The target is a transporter-associated domain-containing protein from Bacillus toyonensis, and the sequence shown may be just one domain of it. The site combines a helical face, an exposed strand and a loop near the N-terminus, mixing hydrophobic side chains with charged ones.

Target sequence: MDGKLLISDVNERFGLDIDDSELDTIGGWILMQKPEVESGTSVEVQNYQFKVKEMEGHQVKRVEAIKKEKNEPDP

Starting minibinder, 77 residues: MRFRLSEYEEIEIFPRSNEIMLALGRPNVITMFALPPDERDWREIARALSPRSRRRLMRLLRRYGYRGYYEALRRAA

Modelled complex:
């Protein structure tokens, strides 16, 4: 079974609100954010940076979700 | 389903999509496999986990019916 990581799963895991009305997969959504997506491309999503670590052909294969560090912690 | 394998190792598996997220030693940096992991990816996963965490993961995959993932990890280990 060849499944692709879903935007809805990413949203639930990280508490995000990425629009999934037009695309289902996070890889596809990343490709839509920039005209040229390659290894090293970063997309900012709320309090996360999604850095593409590996492409497979024209598809996003591996991504690091890096939580942005806050300078002001919650009281 | 999310599995804490050790103090510094966590894996999350998405049952319907066969995708994996890994948090290894850095909880604010999570590796996501946007496409299903292949055999090379499973070898990398196996090498990144401690032997104890690898055994725990294999038991969990078997217990929860992830036969394809179980076999891929067993072959990689």
């Amino acid at each position: 079974m060849d499944g692709k990581l879903l935007i809805s799963d990413v949203n639930e895991r990280f508490g995000l609100d990425i629009d999934d009305s037009e695309l289902d997969t996070i890889g596809g959504w990343i490709l839509m954010q920039k005209p040229e997506v390659e290894s090293g491309t970063s997309v900012e999503v709320q309090n996360y940076q999604f850095k593409v670590k590996e492409m497979e052909g024209h598809q996003v294969k591996r991504v690091e979700a890096i939580k942005k560090e806050k300078n002001e912690p919650d009281p | 389903m999310r599995f804490r394998l050790s103090e510094y190792e966590e894996i999350e598996i998405f049952p319907r999509s066969n995708e994996i997220m890994l948090a290894l030693g850095r909880p604010n940096v999570i590796t996501m496999f946007a496409l299903p992991p292949d055999e090379r990816d499973w070898r990398e996963i196996a090498r990144a986990l401690s032997p104890r965490s690898r055994r725990r993961l294999m038991r969990l995959l078997r217990r929860y019916g992830y036969r394809g993932y179980y076999e891929a990890l067993r072959r990689a280990a």

The binder's fourth strand pairs with the target's backbone, while its first helix faces a cluster of target charges. All structures and binding effects here are computed, not measured. Each mutant is built on, and compared with, the incumbent, the best design up to that point. Substitutions are always in the binder.

## Ala34→Arg

Ala34→Arg is predicted to bind much worse. The alanine sits just past the fourth strand, forming backbone hydrogen bonds with target Leu5 and Lys61 and nestling against Val60 and Lys61. The mutant cannot be placed reliably on the target, plausibly because such close backbone pairing leaves no room for arginine.

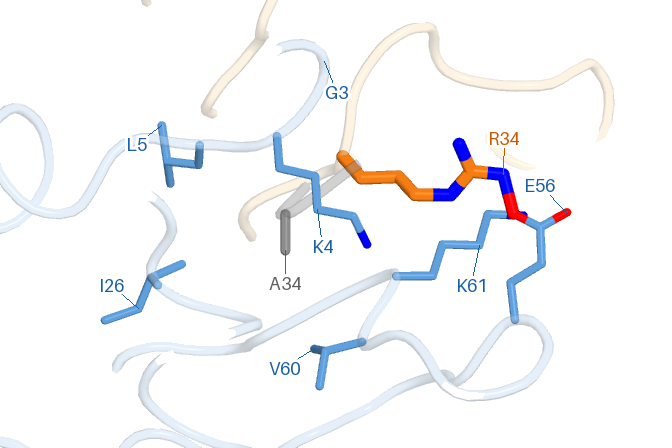
Ala34→Arg near target Leu5, Val60 and Lys61, with the old side chain in gray, the new one in orange and target residues in blue. The close-ups each come from a single predicted structure, whose polar contacts are dashed; the text follows the consensus of the predictions, so the two can differ.

## Pro15→Val/Thr31→Met/Pro36→Tyr

Computed binding goes down sharply with Pro15→Val/Thr31→Met/Pro36→Tyr. In the incumbent, Thr31 on the fourth strand rests against target Arg62, loop residue Pro36 touches target Gly3, and loop residue Pro15 has no consistent partner. Removing prolines could loosen the loops, but no dependable complex emerges and no single substitution can be blamed.

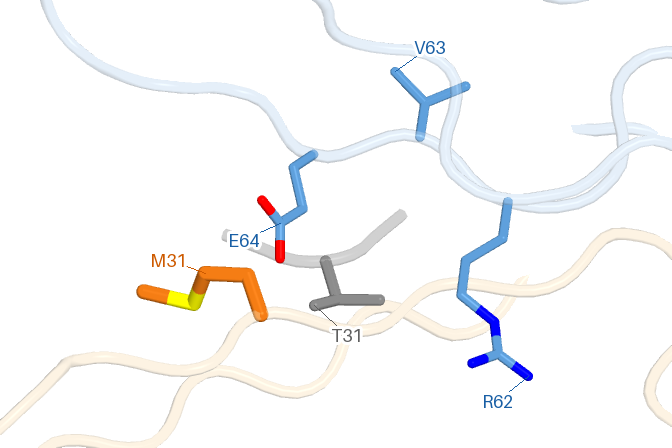
Thr31→Met near target Arg62, Val63 and Glu64, with the mutant laid onto the earlier design's pose.

## Arg26→Tyr

Arg26→Tyr leaves predicted affinity about the same. The loop arginine's salt bridge to target Glu64 disappears, and tyrosine finds no lasting contact in its place. That ion pair seems to contribute little. The incumbent keeps arginine.

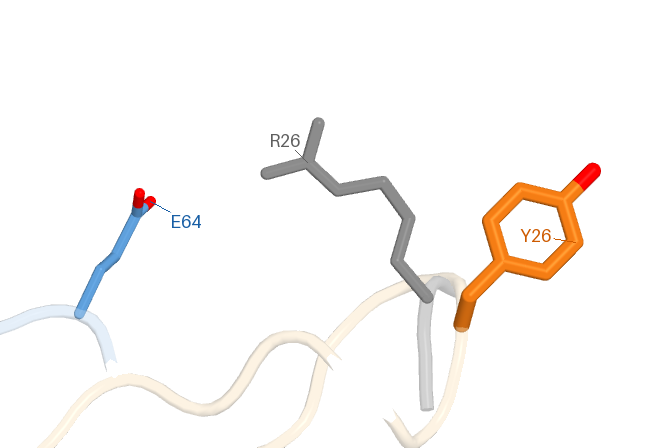
Arg26→Tyr beside target Glu64.

## Asp41→Asn

Asp41→Asn is predicted to diminish binding greatly. From the first helix, the aspartate forms salt bridges with target Lys61 and Arg62, although it also lies near the acidic Glu54. The mutant's position on the target is uncertain. Since asparagine is nearly the same size, the lost negative charge is the likely cause.

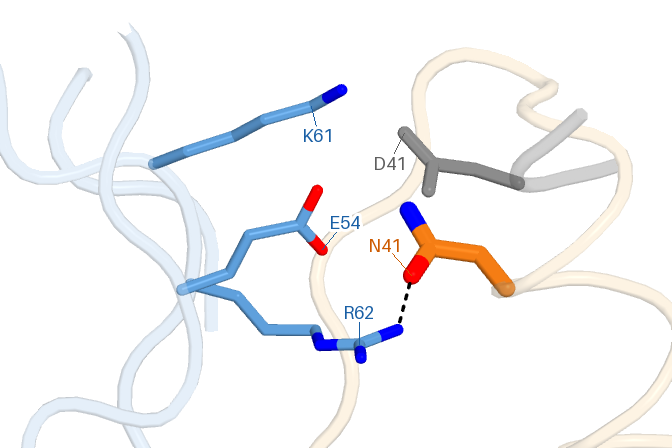
Asp41→Asn among target Glu54, Lys61 and Arg62.

## Arg16→Phe/Ala34→Glu/Arg40→Asp

With Arg16→Phe/Ala34→Glu/Arg40→Asp, predicted affinity decreases steeply. Loop residue Arg16 has no regular partner in the incumbent, but Ala34 fits closely against the target and Arg40, in the first helix, pairs with target Glu54. Crowding at 34 and repulsion at 40 are both possible, though the mutant gives no trustworthy arrangement that could separate them.

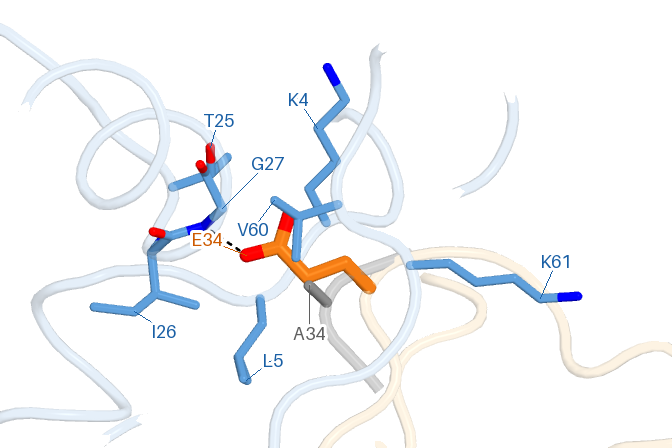
Ala34→Glu near target Leu5, Ile26, Val60 and Lys61.

## Leu35→Tyr

Leu35→Tyr is predicted to bind worse. The loop leucine lies against target Lys4, Glu56, Gln59, Val60 and Lys61, and hydrogen-bonds to Lys61 backbone to backbone. Tyrosine instead touches and hydrogen-bonds to Lys4 and Gln59. Binder Ala34 loses target Val60, while binder Arg16 gains a salt bridge to target Asp9. The ring may pull the loop off the target strand, at a cost the new polar contacts do not repay.

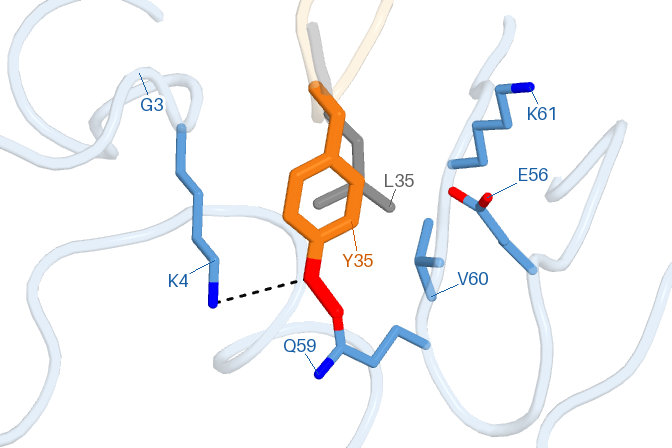
Leu35→Tyr among target Lys4, Glu56, Gln59, Val60 and Lys61.

## Arg2→Lys

Computed binding is essentially unchanged by Arg2→Lys. On the first strand, the arginine leans against target Arg13 despite their matching charges. Lysine gives up that packing but keeps a positive charge nearby, and binder Arg26 loses its bridge to target Glu64. Neither loss appears important, and the incumbent stays.

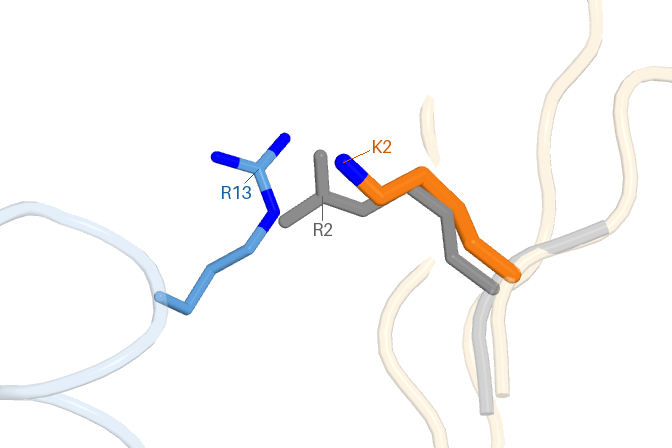
Arg2→Lys beside target Arg13.

## Leu35→Ser

Leu35→Ser makes little difference to predicted affinity. Serine only grazes target Gly3, Lys4, Glu56, Val60 and Lys61, where leucine makes broad contact, and binder Arg16 again picks up target Asp9. Hydrophobic bulk at 35 therefore looks dispensable, and tyrosine's penalty probably reflects its awkward shape more than the absence of leucine. The incumbent is retained.

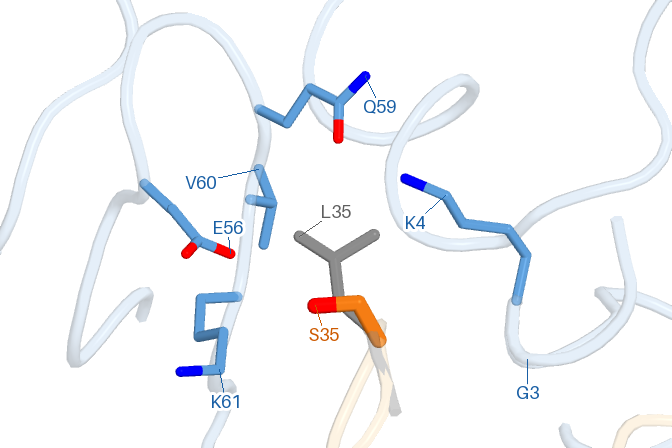
Leu35→Ser near target Gly3, Lys4, Glu56, Val60 and Lys61.

## Arg2→Glu/Met21→Phe/Phe33→Leu

Predicted affinity decreases with Arg2→Glu/Met21→Phe/Phe33→Leu. Glu2 leaves target Arg13 without forming a salt bridge. On the third strand, Met21 spans target Leu5, Val10, Arg13 and Phe14, whereas phenylalanine reaches only Leu5. Leu33 preserves the fourth strand's contact with target Arg62, but binder Ala34 and Leu35 loosen their hold on target Lys61, and the Arg26 salt bridge goes. Poorer packing at 21 is a reasonable suspect, though it is not isolated here.

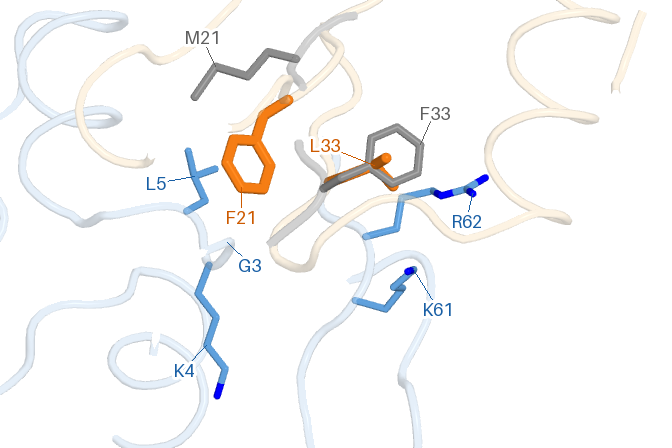
Met21→Phe and Phe33→Leu near target Leu5, Lys61 and Arg62, with the old binder laid onto the new pose.

## Glu12→Arg

Glu12→Arg is predicted to diminish binding. The glutamate, on the second strand, forms a salt bridge with target Arg13. Arginine still touches that residue but sets one positive charge against another. Binder Arg2 also moves away from Arg13, and binder Met21 loses target Val10. An acidic partner appears to suit this spot.

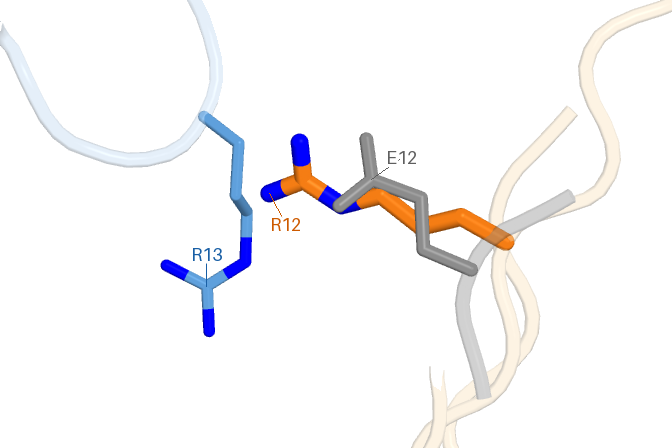
Glu12→Arg beside target Arg13.

## Met21→Tyr

Computed binding goes down with Met21→Tyr. Tyrosine keeps methionine's contact with target Arg13 but abandons Leu5, Val10 and Phe14, and binder Arg26 loses its salt bridge. As with phenylalanine, a rigid ring seems unable to follow the hydrophobic surface that a flexible methionine covers.

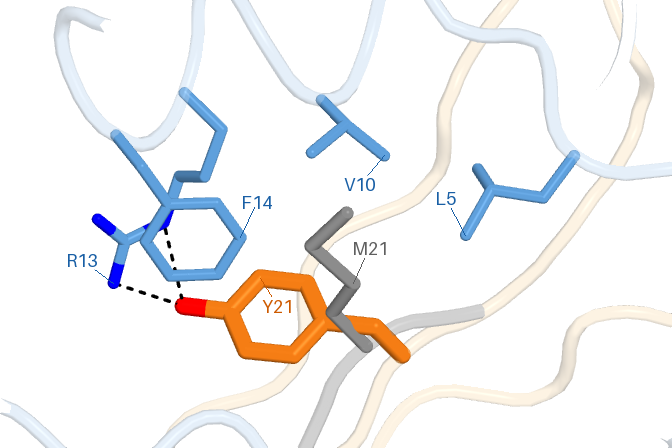
Met21→Tyr near target Leu5, Val10, Arg13 and Phe14.

## Ala23→Asp

Ala23→Asp is predicted to bind better, and the mutant becomes the incumbent. Neither residue makes a persistent target contact from this third-strand position. Binder Asn28 now rests against target Lys67, which hints at an indirect adjustment, but the contacts do not really explain the gain.

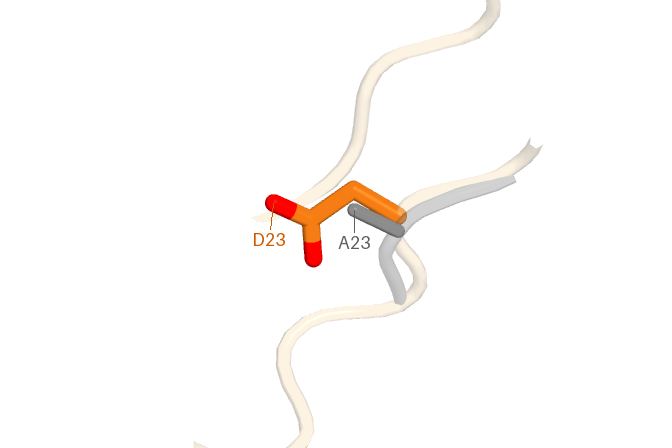
Ala23→Asp, with no target residue close enough to be drawn.

## Ala34→Glu

On its own, Ala34→Glu is predicted to bind far worse. Alanine's snug fit against target Leu5, Val60 and Lys61 gives way to a complex that cannot be modelled with confidence. This substitution could by itself account for the earlier triple mutant containing it. Arginine and glutamate both fare badly despite opposite charges, pointing to size as the problem.

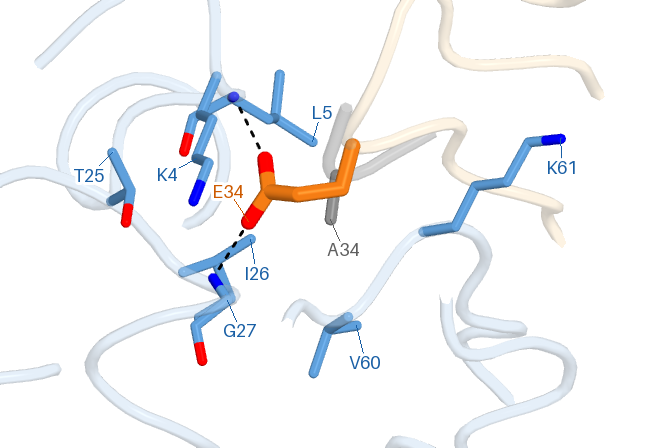
Ala34→Glu near target Lys4, Leu5, Val60 and Lys61.

## Phe3→Leu/Ile13→Val/Leu35→Arg

Phe3→Leu/Ile13→Val/Leu35→Arg is predicted to boost binding, and all three substitutions enter the incumbent. Binder positions 3 and 13, on the first and second strands, stay clear of the target before and after. Arg35 trades much of leucine's packing for a salt bridge to target Glu56, while still touching Lys61 and approaching the positive Lys4.

Elsewhere, binder Phe14 and Ser17 gain contact with target Leu5 and Gly3, respectively. Binder Glu10, Met32 and Ala34 lose interactions with target Arg13, Ala65 and Lys61, in that order. The new salt bridge is an appealing explanation, but Arg35 is not tested alone.

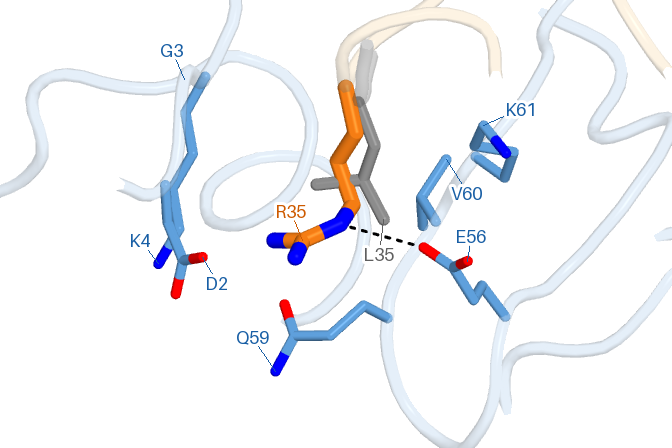
Leu35→Arg among target Lys4, Glu56, Gln59 and Lys61.

## Glu12→Tyr

Predicted affinity decreases markedly with Glu12→Tyr. Tyrosine lies against target Arg13 and hydrogen-bonds to it, replacing the salt bridge. Binder Arg2 drifts from Arg13 and Ser17 from target Gly3, although Ala34 regains target Lys61 and Arg35 hydrogen-bonds to target Gln59. Both replacements at 12 remove the acid and displace Arg2, suggesting that the ion pair helps organize this corner.

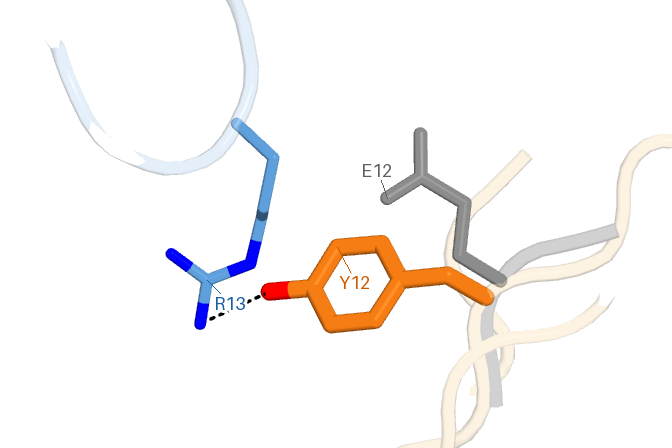
Glu12→Tyr beside target Arg13.

## Asn28→Asp

Asn28→Asp is predicted to bind much worse. This loop residue leads into the fourth strand, hydrogen-bonding to the backbone of target Lys67 and touching Lys67 and Glu69. Aspartate keeps the Lys67 interactions but loses Glu69. Binder Val29 also loses target Ile66, and Glu19 its hydrogen bond to the target Leu5 backbone. Repulsion from Glu69 may unsettle this end of the interface.

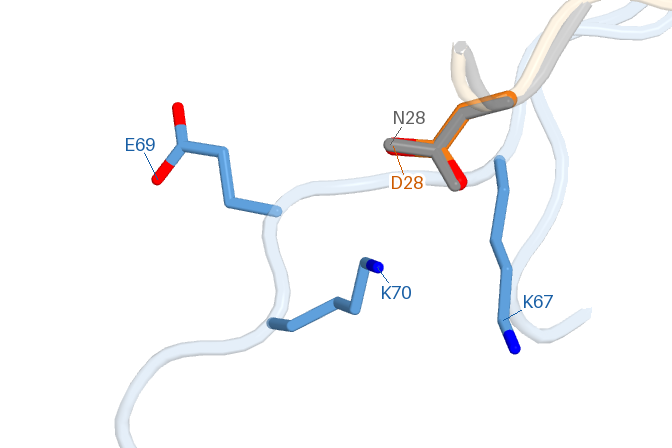
Asn28→Asp near target Lys67, Glu69 and Lys70.

## Glu19→Trp

Computed binding goes down a long way with Glu19→Trp. From the third strand, glutamate touches target Gly3, Lys4 and Leu5 and hydrogen-bonds to the backbone of the latter two. Tryptophan contacts Leu5 and Asp9 instead. Binder Ala34 regains target Lys61, but Arg2, Phe14 and Met21 lose their packing against target Arg13, Leu5 and Val10, respectively. The large ring probably crowds its neighbors out of place.

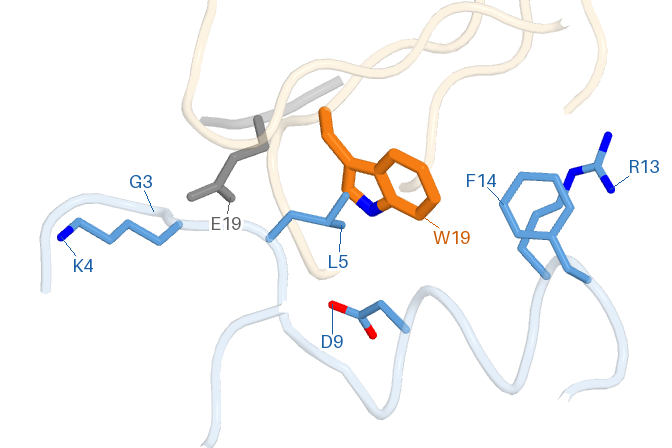
Glu19→Trp near target Gly3, Lys4, Leu5 and Asp9.

## Glu19→Ser

Glu19→Ser is predicted to bind better and is carried forward as the incumbent. Serine gives up glutamate's hydrogen bonds and has no sustained target contact. Around it, binder Glu10 and Arg16 form salt bridges with target Arg13 and Asp9, respectively, and Ser17 meets target Lys4. Taken with tryptophan, this suggests that a small side chain lets the surrounding residues settle closer.

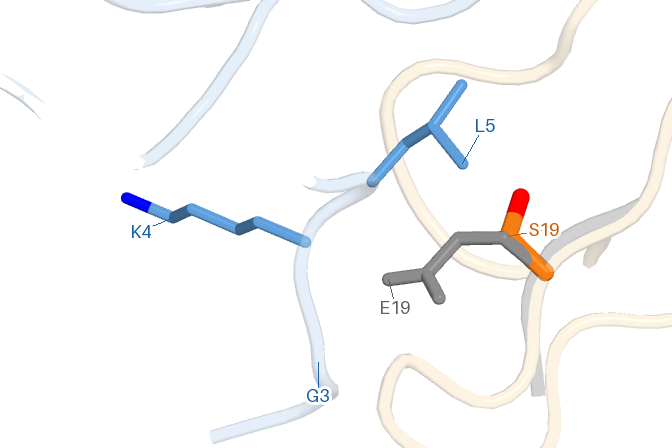
Glu19→Ser near target Gly3, Lys4 and Leu5.

## Asn28→His

Predicted affinity holds roughly level with Asn28→His. Histidine preserves both the backbone hydrogen bond and the packing with target Lys67. Tolerance of this larger, mostly neutral residue supports charge as the trouble with aspartate. The incumbent keeps asparagine.

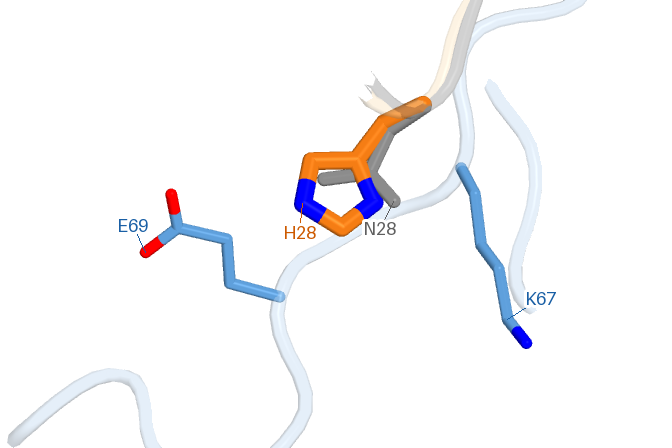
Asn28→His near target Lys67 and Glu69.

## The overall best design

The best design carries Phe3→Leu/Ile13→Val/Glu19→Ser/Ala23→Asp/Leu35→Arg. It is predicted to bind far better than the starting design, with a confidently modelled interface.

Final sequence: MRLRLSEYEEIEVFPRSNSIMLDLGRPNVITMFARPPDERDWREIARALSPRSRRRLMRLLRRYGYRGYYEALRRAA

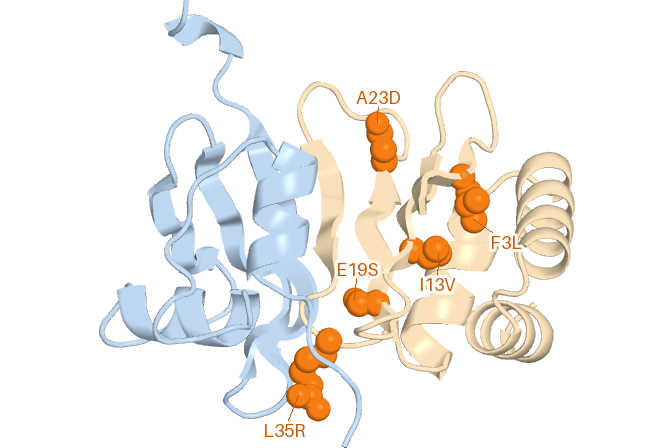
The whole final complex, with the target in pale blue, the binder in pale orange and side chains that differ from the start as orange spheres.

## What this target wants

The predictions favor a binder whose residues 28 to 34 pair with the target's backbone from Lys67 to Lys61. Position 34 is best kept as small as alanine, avoiding long side chains of either charge. Position 28 accepts asparagine or histidine, while aspartate is disfavored near target Glu69.

Flexible hydrophobic side chains appear to suit the patch around target Leu5, Val10 and Phe14. Binder Met21 and Met32 both cover it, although only Met21 is probed, and aromatic rings there cover less. Nearby, position 19 does best with a small residue such as serine and poorly with tryptophan.

Among the charges, the predictions favor acids at binder 12, facing target Arg13, and at 41, facing target Lys61. Even polar neutral replacements are costly, whereas the salt bridge from binder Arg26 seems expendable. Position 35 tolerates serine, disfavors tyrosine, and in the best design holds an arginine reaching target Glu56. That arginine is favored only as part of a set with Leu3 and Val13, while Asp23 is favored for reasons the contacts leave open.